Engineer: The target is the probable quinol monooxygenase YgiN from Escherichia coli: MLTVIAEIRTRPGQHHRQAVLDQFAKIVPTVLKEEGCHGYAPMVDCAAGVSFQSMAPDSIVMIEQWESIAHLEAHLQTPHMKAYSEAVKGDVLEMNIRILQPGI

The starting antibody Fv, numbered sequentially along each chain, is: VH: QVQLVQSGAEVKKPGASVKVSCKASGYISALDGTHWVRQAPGQGLEWMGYINPFFFQKKYAQNFQDRVTMTRDTSISTAYMELSRLRSDDTAVYYCARFIYFLEGGVTEDYWGQGTTVTVSS VL: DIVMSQSPSSLSASVGDRVTITCKSSQSLLDSINNKNFLAWYQQKPGKSPKLLIYWADTLESGVPDRFSGSGSGTDFTLTISSLQPEDFATYYCQQFYSLLTFGQGTKLEIK

In silico complex, binder last:
Amino acid sequence: MLTVIAEIRTRPGQHHRQAVLDQFAKIVPTVLKEEGCHGYAPMVDCAAGVSFQSMAPDSIVMIEQWESIAHLEAHLQTPHMKAYSEAVKGDVLEMNIRILQPGI
Amino acid sequence: QVQLVQSGAEVKKPGASVKVSCKASGYISALDGTHWVRQAPGQGLEWMGYINPFFFQKKYAQNFQDRVTMTRDTSISTAYMELSRLRSDDTAVYYCARFIYFLEGGVTEDYWGQGTTVTVSS
Amino acid sequence: DIVMSQSPSSLSASVGDRVTITCKSSQSLLDSINNKNFLAWYQQKPGKSPKLLIYWADTLESGVPDRFSGSGSGTDFTLTISSLQPEDFATYYCQQFYSLLTFGQGTKLEIK
């Protein structure tokens, strides 16, 4: 079981983050039915109002769980992920990806 | 089987730019991108950078940061490397390559293009 | 950047000889949790693209003869050819893939 944390940095202004979130809304139900998907959640900062929180208003954090690296590869090759990637190319600046295993 | 086919040889003058293409055929993993490596005559391999379009990633080696641009056209499975403000010491063979050493199941990607000779002379 | 240093820069040897080539990195390439070293070895013949021989420091790529072997960990790595064949005369490169990518300067193996 792998946990994938992906930080997506979006262009500032013009609702670029919302455009990416709207594309995720179209695909999340389909991704959750993919072989080996155990979680797939686009997340944004909560307005918690606490001083230790780091805020990133032009950012989406993906929290994903995949059974294996092969399932992750298959996911990235799906038509809906290819359509997503094309749809958001004007909104996304970069992604920072971590593929994690249990430390203990 | 994956093949990487590069554009043909180029002769350029100092100060010009060159754009080399790399077209992939066959199955292409999304887990890595396309790397660019050059080799000057009689010299070793020099990594220039990579682009991964699935993750919107571009990373350039420090020595090329201000002169190289890597792009892609996913509709035709083609990556591009453009090097600007060419100098005579940019004369080299330019390779595209794909590397994945840890694909699950022990399968690696080690695919290299045939190389594109770029000659920079007055 | 992680600097990769190979030794020797060139080497003359005869068919049947045992050859060792060393590679040192400026920082550790070891992931101690997974016990993996982010080090590969490549072979390149004149006018040809490089060919992967070994990855993860000691894992032989499919189709590579078993006379090739890799060893070492952390900062010090060795490529060994147990009995040279005529087709083994080439230039050899180590490569780190721990942080971006860096090649060693190469070791040219020539026929004696």

All structures and binding outcomes here are computed predictions, with no measurements behind them.

The first variant changes N to F at VL position 34, where asparagine hydrogen-bonds to target Q101. What is the net effect on binding?

Analyst: A large predicted loss, with no reliable bound arrangement. A bulky ring probably fits poorly beside this polar partner.

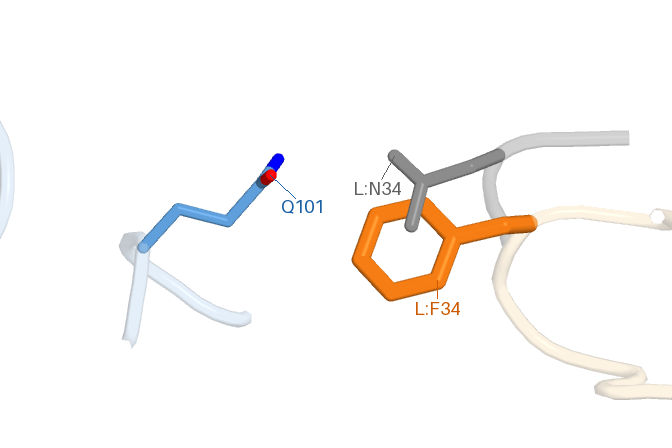
VL N to F at position 34 is shown near target Q101, with the old side chain gray, the new one orange and the target blue. Each close-up shows one of several predicted models, with close polar atoms joined by dashes; a bond that most other predictions lack is treated as absent in the text.

Engineer: VH F55 rests against target L76, M95 and I97. Is F to L at position 55 stronger or weaker than the parent sequence?

Analyst: Stronger in the prediction, so it becomes the parent sequence. Leucine keeps target L76 and I97 but releases M95, while VH F54 gains target K82 and S85, and VH F56 gains target E94. The smaller residue may let its neighbors settle closer.

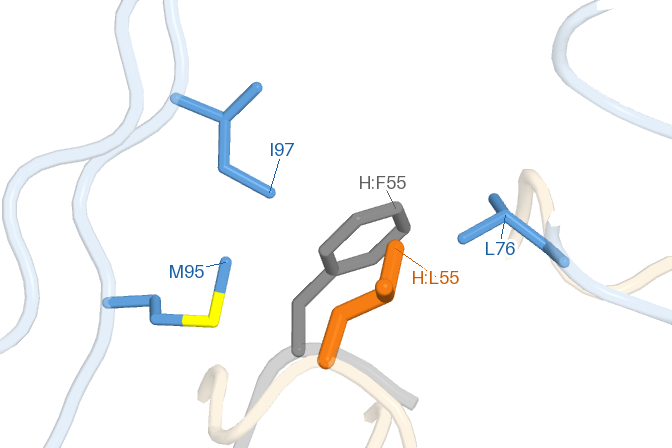
VH F to L at position 55 appears with target L76, M95 and I97.

Engineer: Rate L to I at VH position 55 with F to V at VH position 56. The leucine touches target L76 and I97, and the phenylalanine touches target V88, K89, V92, E94 and M95.

Analyst: Predicted neutral, so neither is kept. Isoleucine only grazes the target, and valine retains target V92 and a backbone bond to M95. New contacts from VH Y27, L31 and F54 may compensate.

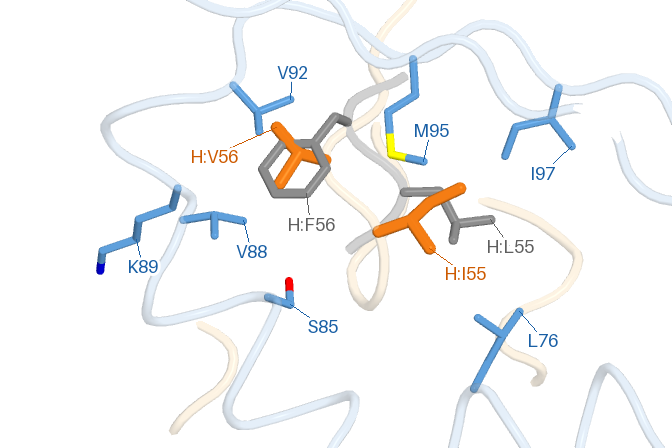
VH L to I at position 55 and F to V at position 56 appear with target L76, V92, M95 and I97.

Engineer: VH A30 touches target L76 and bonds through its backbone to target E73. With A to V at position 30, plus F to H at VH position 56 on the target's V88 to M95 patch, is binding stronger or weaker?

Analyst: Much weaker, as modelled, and no dependable complex forms. Histidine may be too polar, or branched valine may distort its loop, but their effects can't be separated.

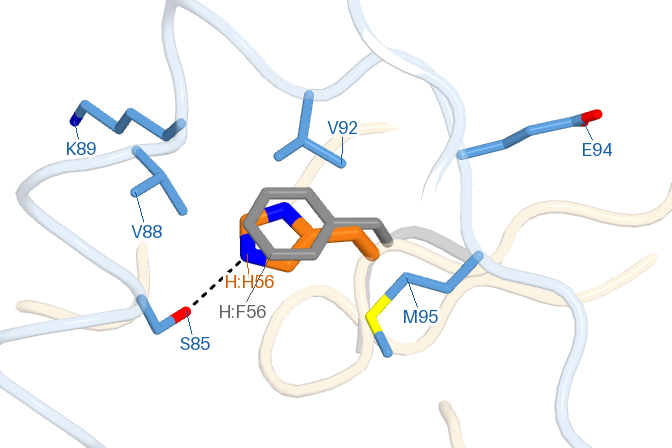
VH F to H at position 56 appears with target V88, K89, V92 and M95.

Engineer: What is the net effect of A to L at VH position 30, beside target E73 and L76, with N to D at VL position 34, which bonds to target Q101?

Analyst: A slight predicted gain, and both carry forward. The old contacts persist, and leucine also reaches target Q77. That added packing may help, though this pair alone can't establish it.

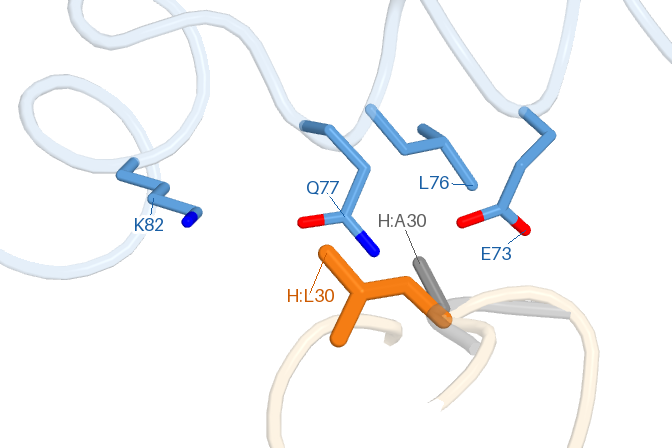
VH A to L at position 30 appears with target E73, L76 and Q77.

Engineer: VH L55 touches target L76 and I97. Does going back, L to F at position 55, make a stronger or weaker binder?

Analyst: A weaker one, by prediction. The ring regains target M95, but VH F54 loses target K82 and VH F56 loses its backbone bond to target M95. Bulk here seems to cost the neighbors.

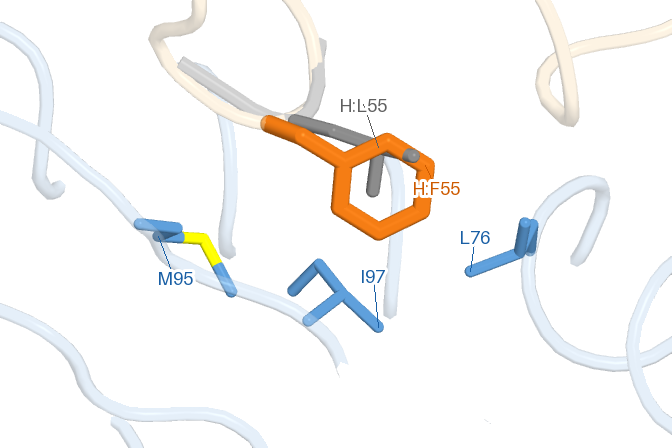
VH L to F at position 55 appears with target L76, M95 and I97.

Engineer: Rate L to N at VH position 30 with F to W at VH position 54. The leucine contacts target E73, L76 and Q77, and the phenylalanine contacts target L76, M81, K82 and S85.

Analyst: It hurts predicted binding badly, leaving no credible placement. Lost nonpolar packing, an oversized ring or both could be responsible.

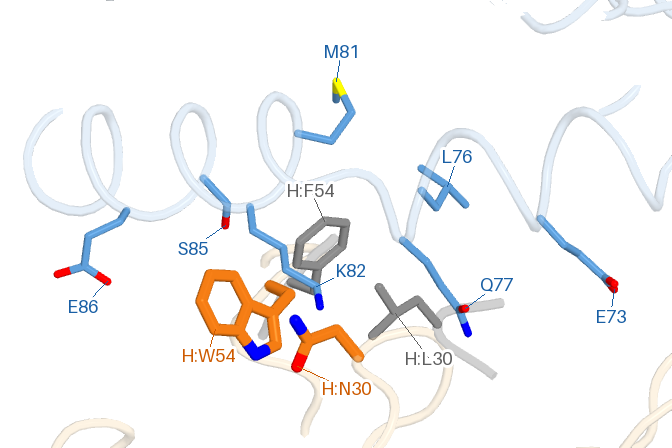
VH L to N at position 30 and F to W at position 54 appear with target L76, Q77, M81 and K82.

Engineer: VH F102 lies against target I69. Would F to P at position 102 bind more strongly or weakly?

Analyst: Neither; predicted binding is comparable, and the parent sequence stays. Proline only brushes target I69, but new hydrogen bonds from VH Q57 and G105 to the backbone of target M95 and A70 may offset that.

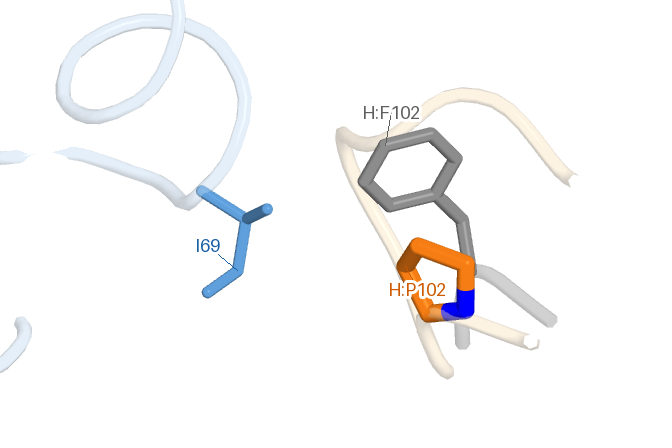
VH F to P at position 102 appears with target I69.

Engineer: VH L31 nestles against target L72 and E73. What is the net effect of L to N at position 31?

Analyst: A large computed loss, with no convincing complex. This stretch of target helix probably needs nonpolar cover that an amide can't supply.

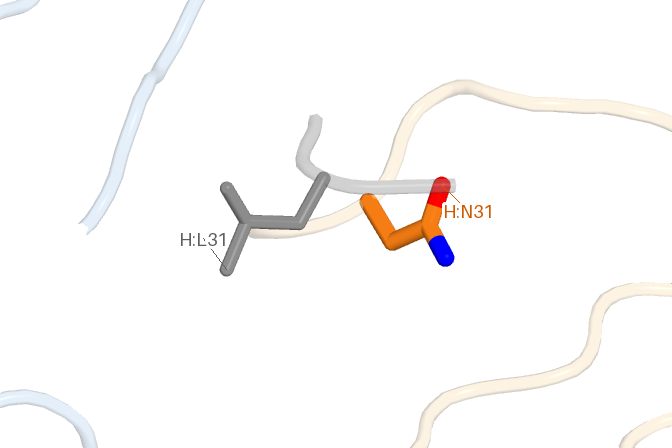
VH L to N at position 31 is shown with the old binder laid onto the new pose.

Engineer: VH L30 contacts target E73, L76 and Q77. Is L to I at position 30 stronger or weaker?

Analyst: Predicted weaker. Isoleucine touches target K82 instead, and VH I28 and S29 lose their hydrogen bonds to target Q77 and E73. Branching near the backbone likely shifts the loop.

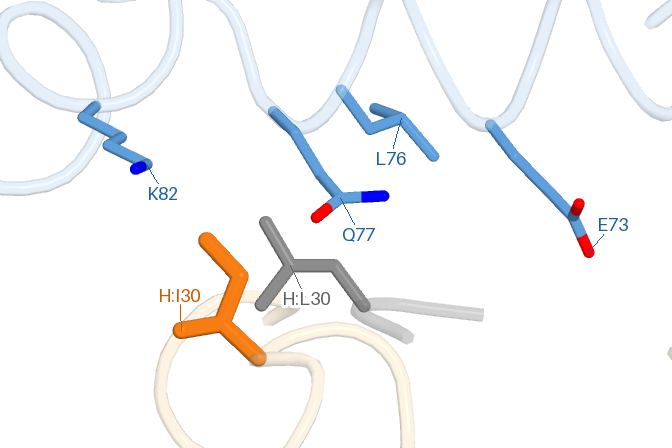
VH L to I at position 30 appears with target E73, L76, Q77 and K82.

Engineer: Rate F to I at VH position 56, on the target's V88 to M95 patch, with D to K at VL position 34, which bonds to target Q101.

Analyst: It hurts greatly in the prediction, and the binder finds no reliable position. Ring loss alone is a doubtful explanation, since the earlier pair with valine there is tolerated. Lysine's length or charge may contribute.

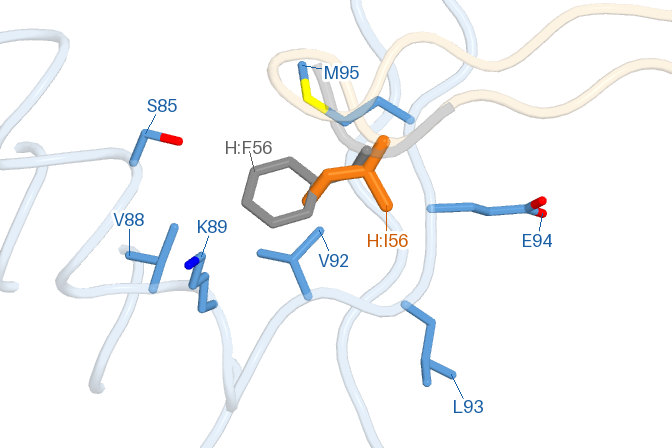
VH F to I at position 56 appears with target V88, K89, V92 and M95.

Engineer: VH F54 touches target L76, M81, K82 and S85. Would F to R at position 54 be stronger or weaker?

Analyst: Comparable, as modelled, so it isn't adopted. Arginine lies along target K82 and hydrogen-bonds to the backbone of target L76, apparently trading some packing for a polar bond.

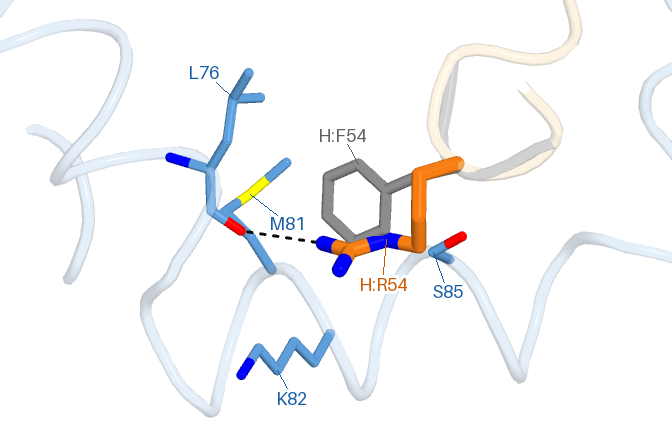
VH F to R at position 54 appears with target L76, M81, K82 and S85.

Engineer: VL D34 bonds to target Q101. What is the net effect of D to S at position 34?

Analyst: No net effect is predicted, and aspartate stays. Serine makes no lasting contact, suggesting that this hydrogen bond is dispensable.

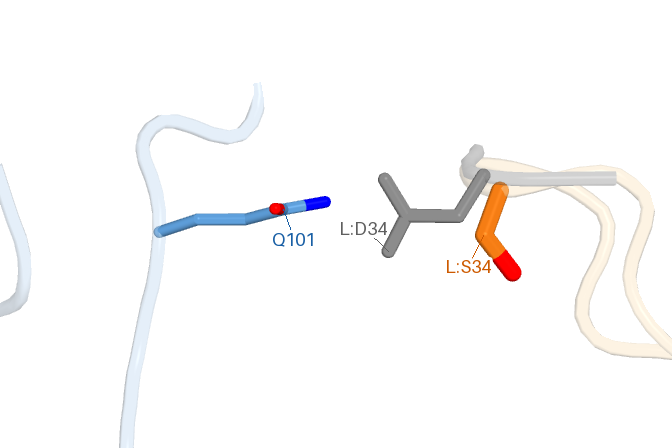
VL D to S at position 34 appears with target Q101.

Engineer: Is L to A at VH position 30, where leucine meets target E73, L76 and Q77, stronger or weaker than the parent sequence?

Analyst: Weaker, by prediction. Alanine keeps target E73 and L76 but misses Q77, and VH F56 loses its backbone bond to target M95. This isolates leucine's benefit, which plausibly comes from its reach.

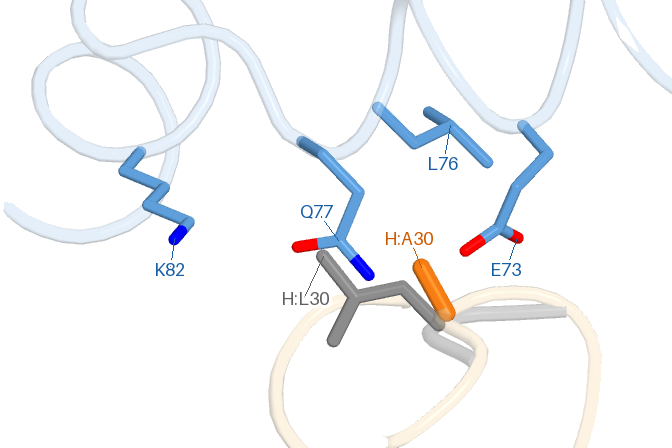
VH L to A at position 30 appears with target E73, L76 and Q77.

Engineer: VL D31 has no consistent target contact. Rate D to Y at position 31.

Analyst: It helps predicted binding and joins the parent sequence. Tyrosine only skims target Q101, so the contacts don't explain the gain.

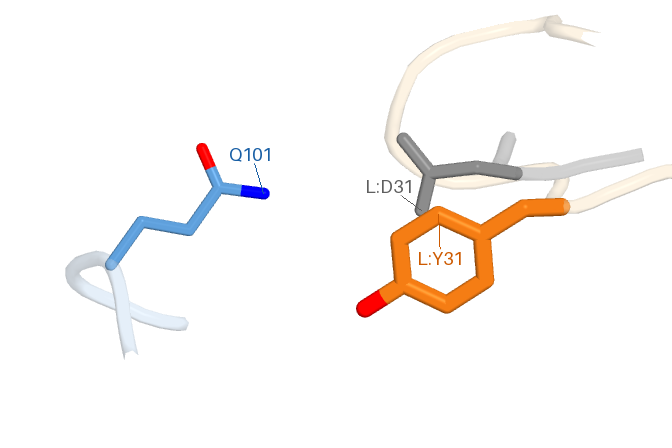
VL D to Y at position 31 appears with target Q101.

Engineer: VH E104 grazes target S68 and I69. Would E to T at position 104 be stronger or weaker?

Analyst: Neither, as computed, so it isn't kept. Threonine brushes target A70 instead, and both residues are probably too peripheral to matter much.

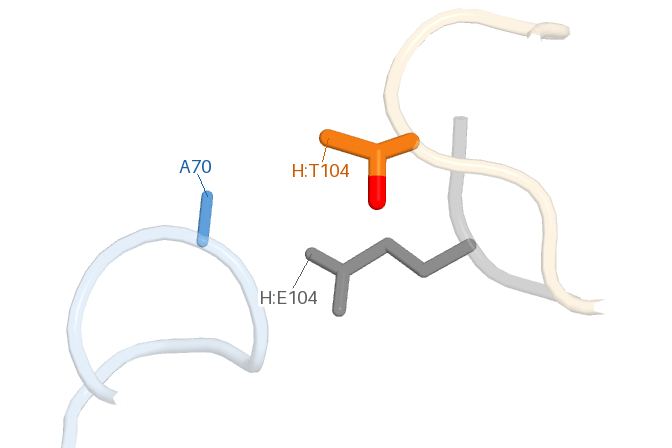
VH E to T at position 104 appears with target A70, with the old binder laid onto the new pose.

Engineer: What is the net effect of F to L at VH position 54, where phenylalanine covers target L76, M81, K82 and S85?

Analyst: A predicted loss. Only the backbone bond to target S85 survives at this position. Leucine seems to offer neither the ring's breadth nor arginine's reach and side-chain bond.

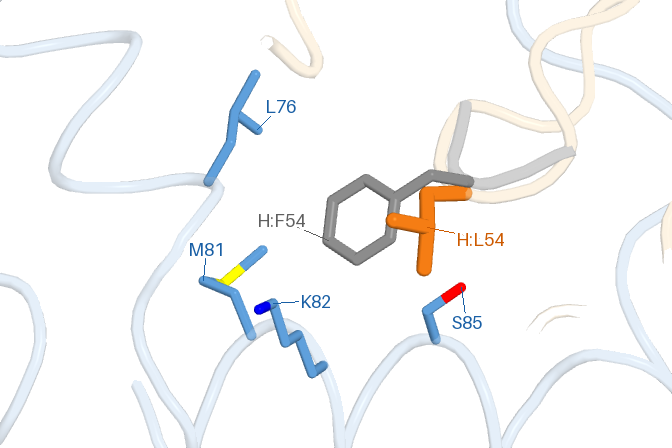
VH F to L at position 54 appears with target L76, M81, K82 and S85.

Engineer: VL D34 still bonds to target Q101. Is D to N at position 34 stronger or weaker?

Analyst: It is predicted to bind equivalently, so the parent sequence stands. Asparagine makes the same bond, suggesting that the negative charge adds little.

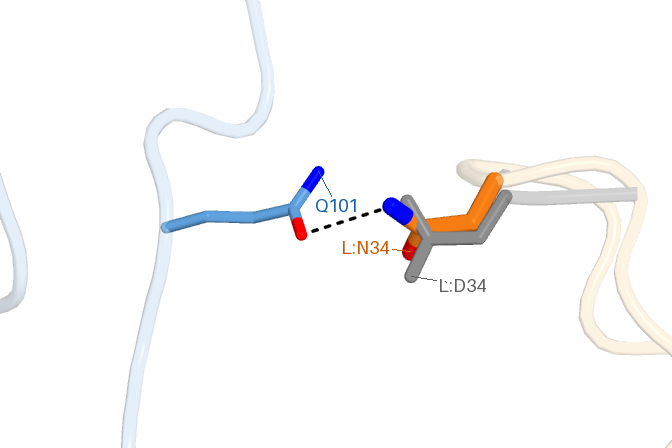
VL D to N at position 34 appears with target Q101.

Engineer: Which design is best overall?

Analyst: The one carrying VH L30 and L55 with VL Y31 and D34: VH: QVQLVQSGAEVKKPGASVKVSCKASGYISLLDGTHWVRQAPGQGLEWMGYINPFLFQKKYAQNFQDRVTMTRDTSISTAYMELSRLRSDDTAVYYCARFIYFLEGGVTEDYWGQGTTVTVSS VL: DIVMSQSPSSLSASVGDRVTITCKSSQSLLYSIDNKNFLAWYQQKPGKSPKLLIYWADTLESGVPDRFSGSGSGTDFTLTISSLQPEDFATYYCQQFYSLLTFGQGTKLEIK

Its predicted binding is far better than the starting design's, with moderate confidence in the interface.

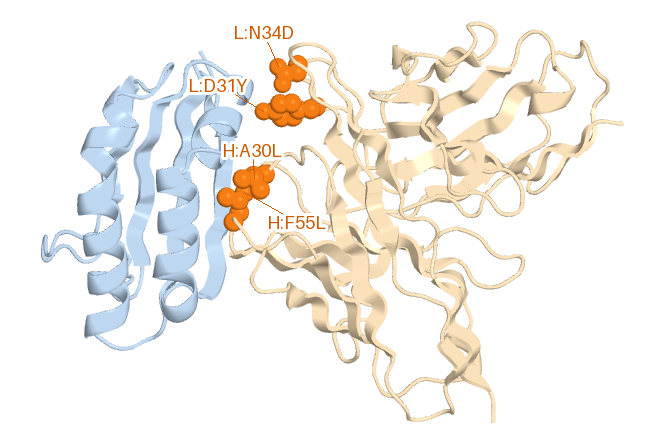
The final complex shows the target in pale blue, the binder in pale orange and side chains that differ from the start as orange spheres.

Engineer: What does this target want from a binder?

Analyst: The predictions favor an interface carried by the first two VH loops. In the first, leucines at VH 30 and 31 cover the target helix from L72 to Q77, while VH S29 and the loop backbone bond to target E73 and Q77. In the second, they favor phenylalanine or arginine at VH 54 and leucine at VH 55. VH F56 spans the target's V88 to M95 patch, though its ring is never tested alone. In VL, they favor tyrosine at 31 and a small polar residue at 34.

They disfavor alanine or isoleucine at VH 30, asparagine at VH 31, leucine at VH 54, and phenylalanine at VH 55 or VL 34. Valine or asparagine at VH 30, tryptophan at VH 54, histidine or isoleucine at VH 56 and lysine at VL 34 are suspect, but only from paired changes.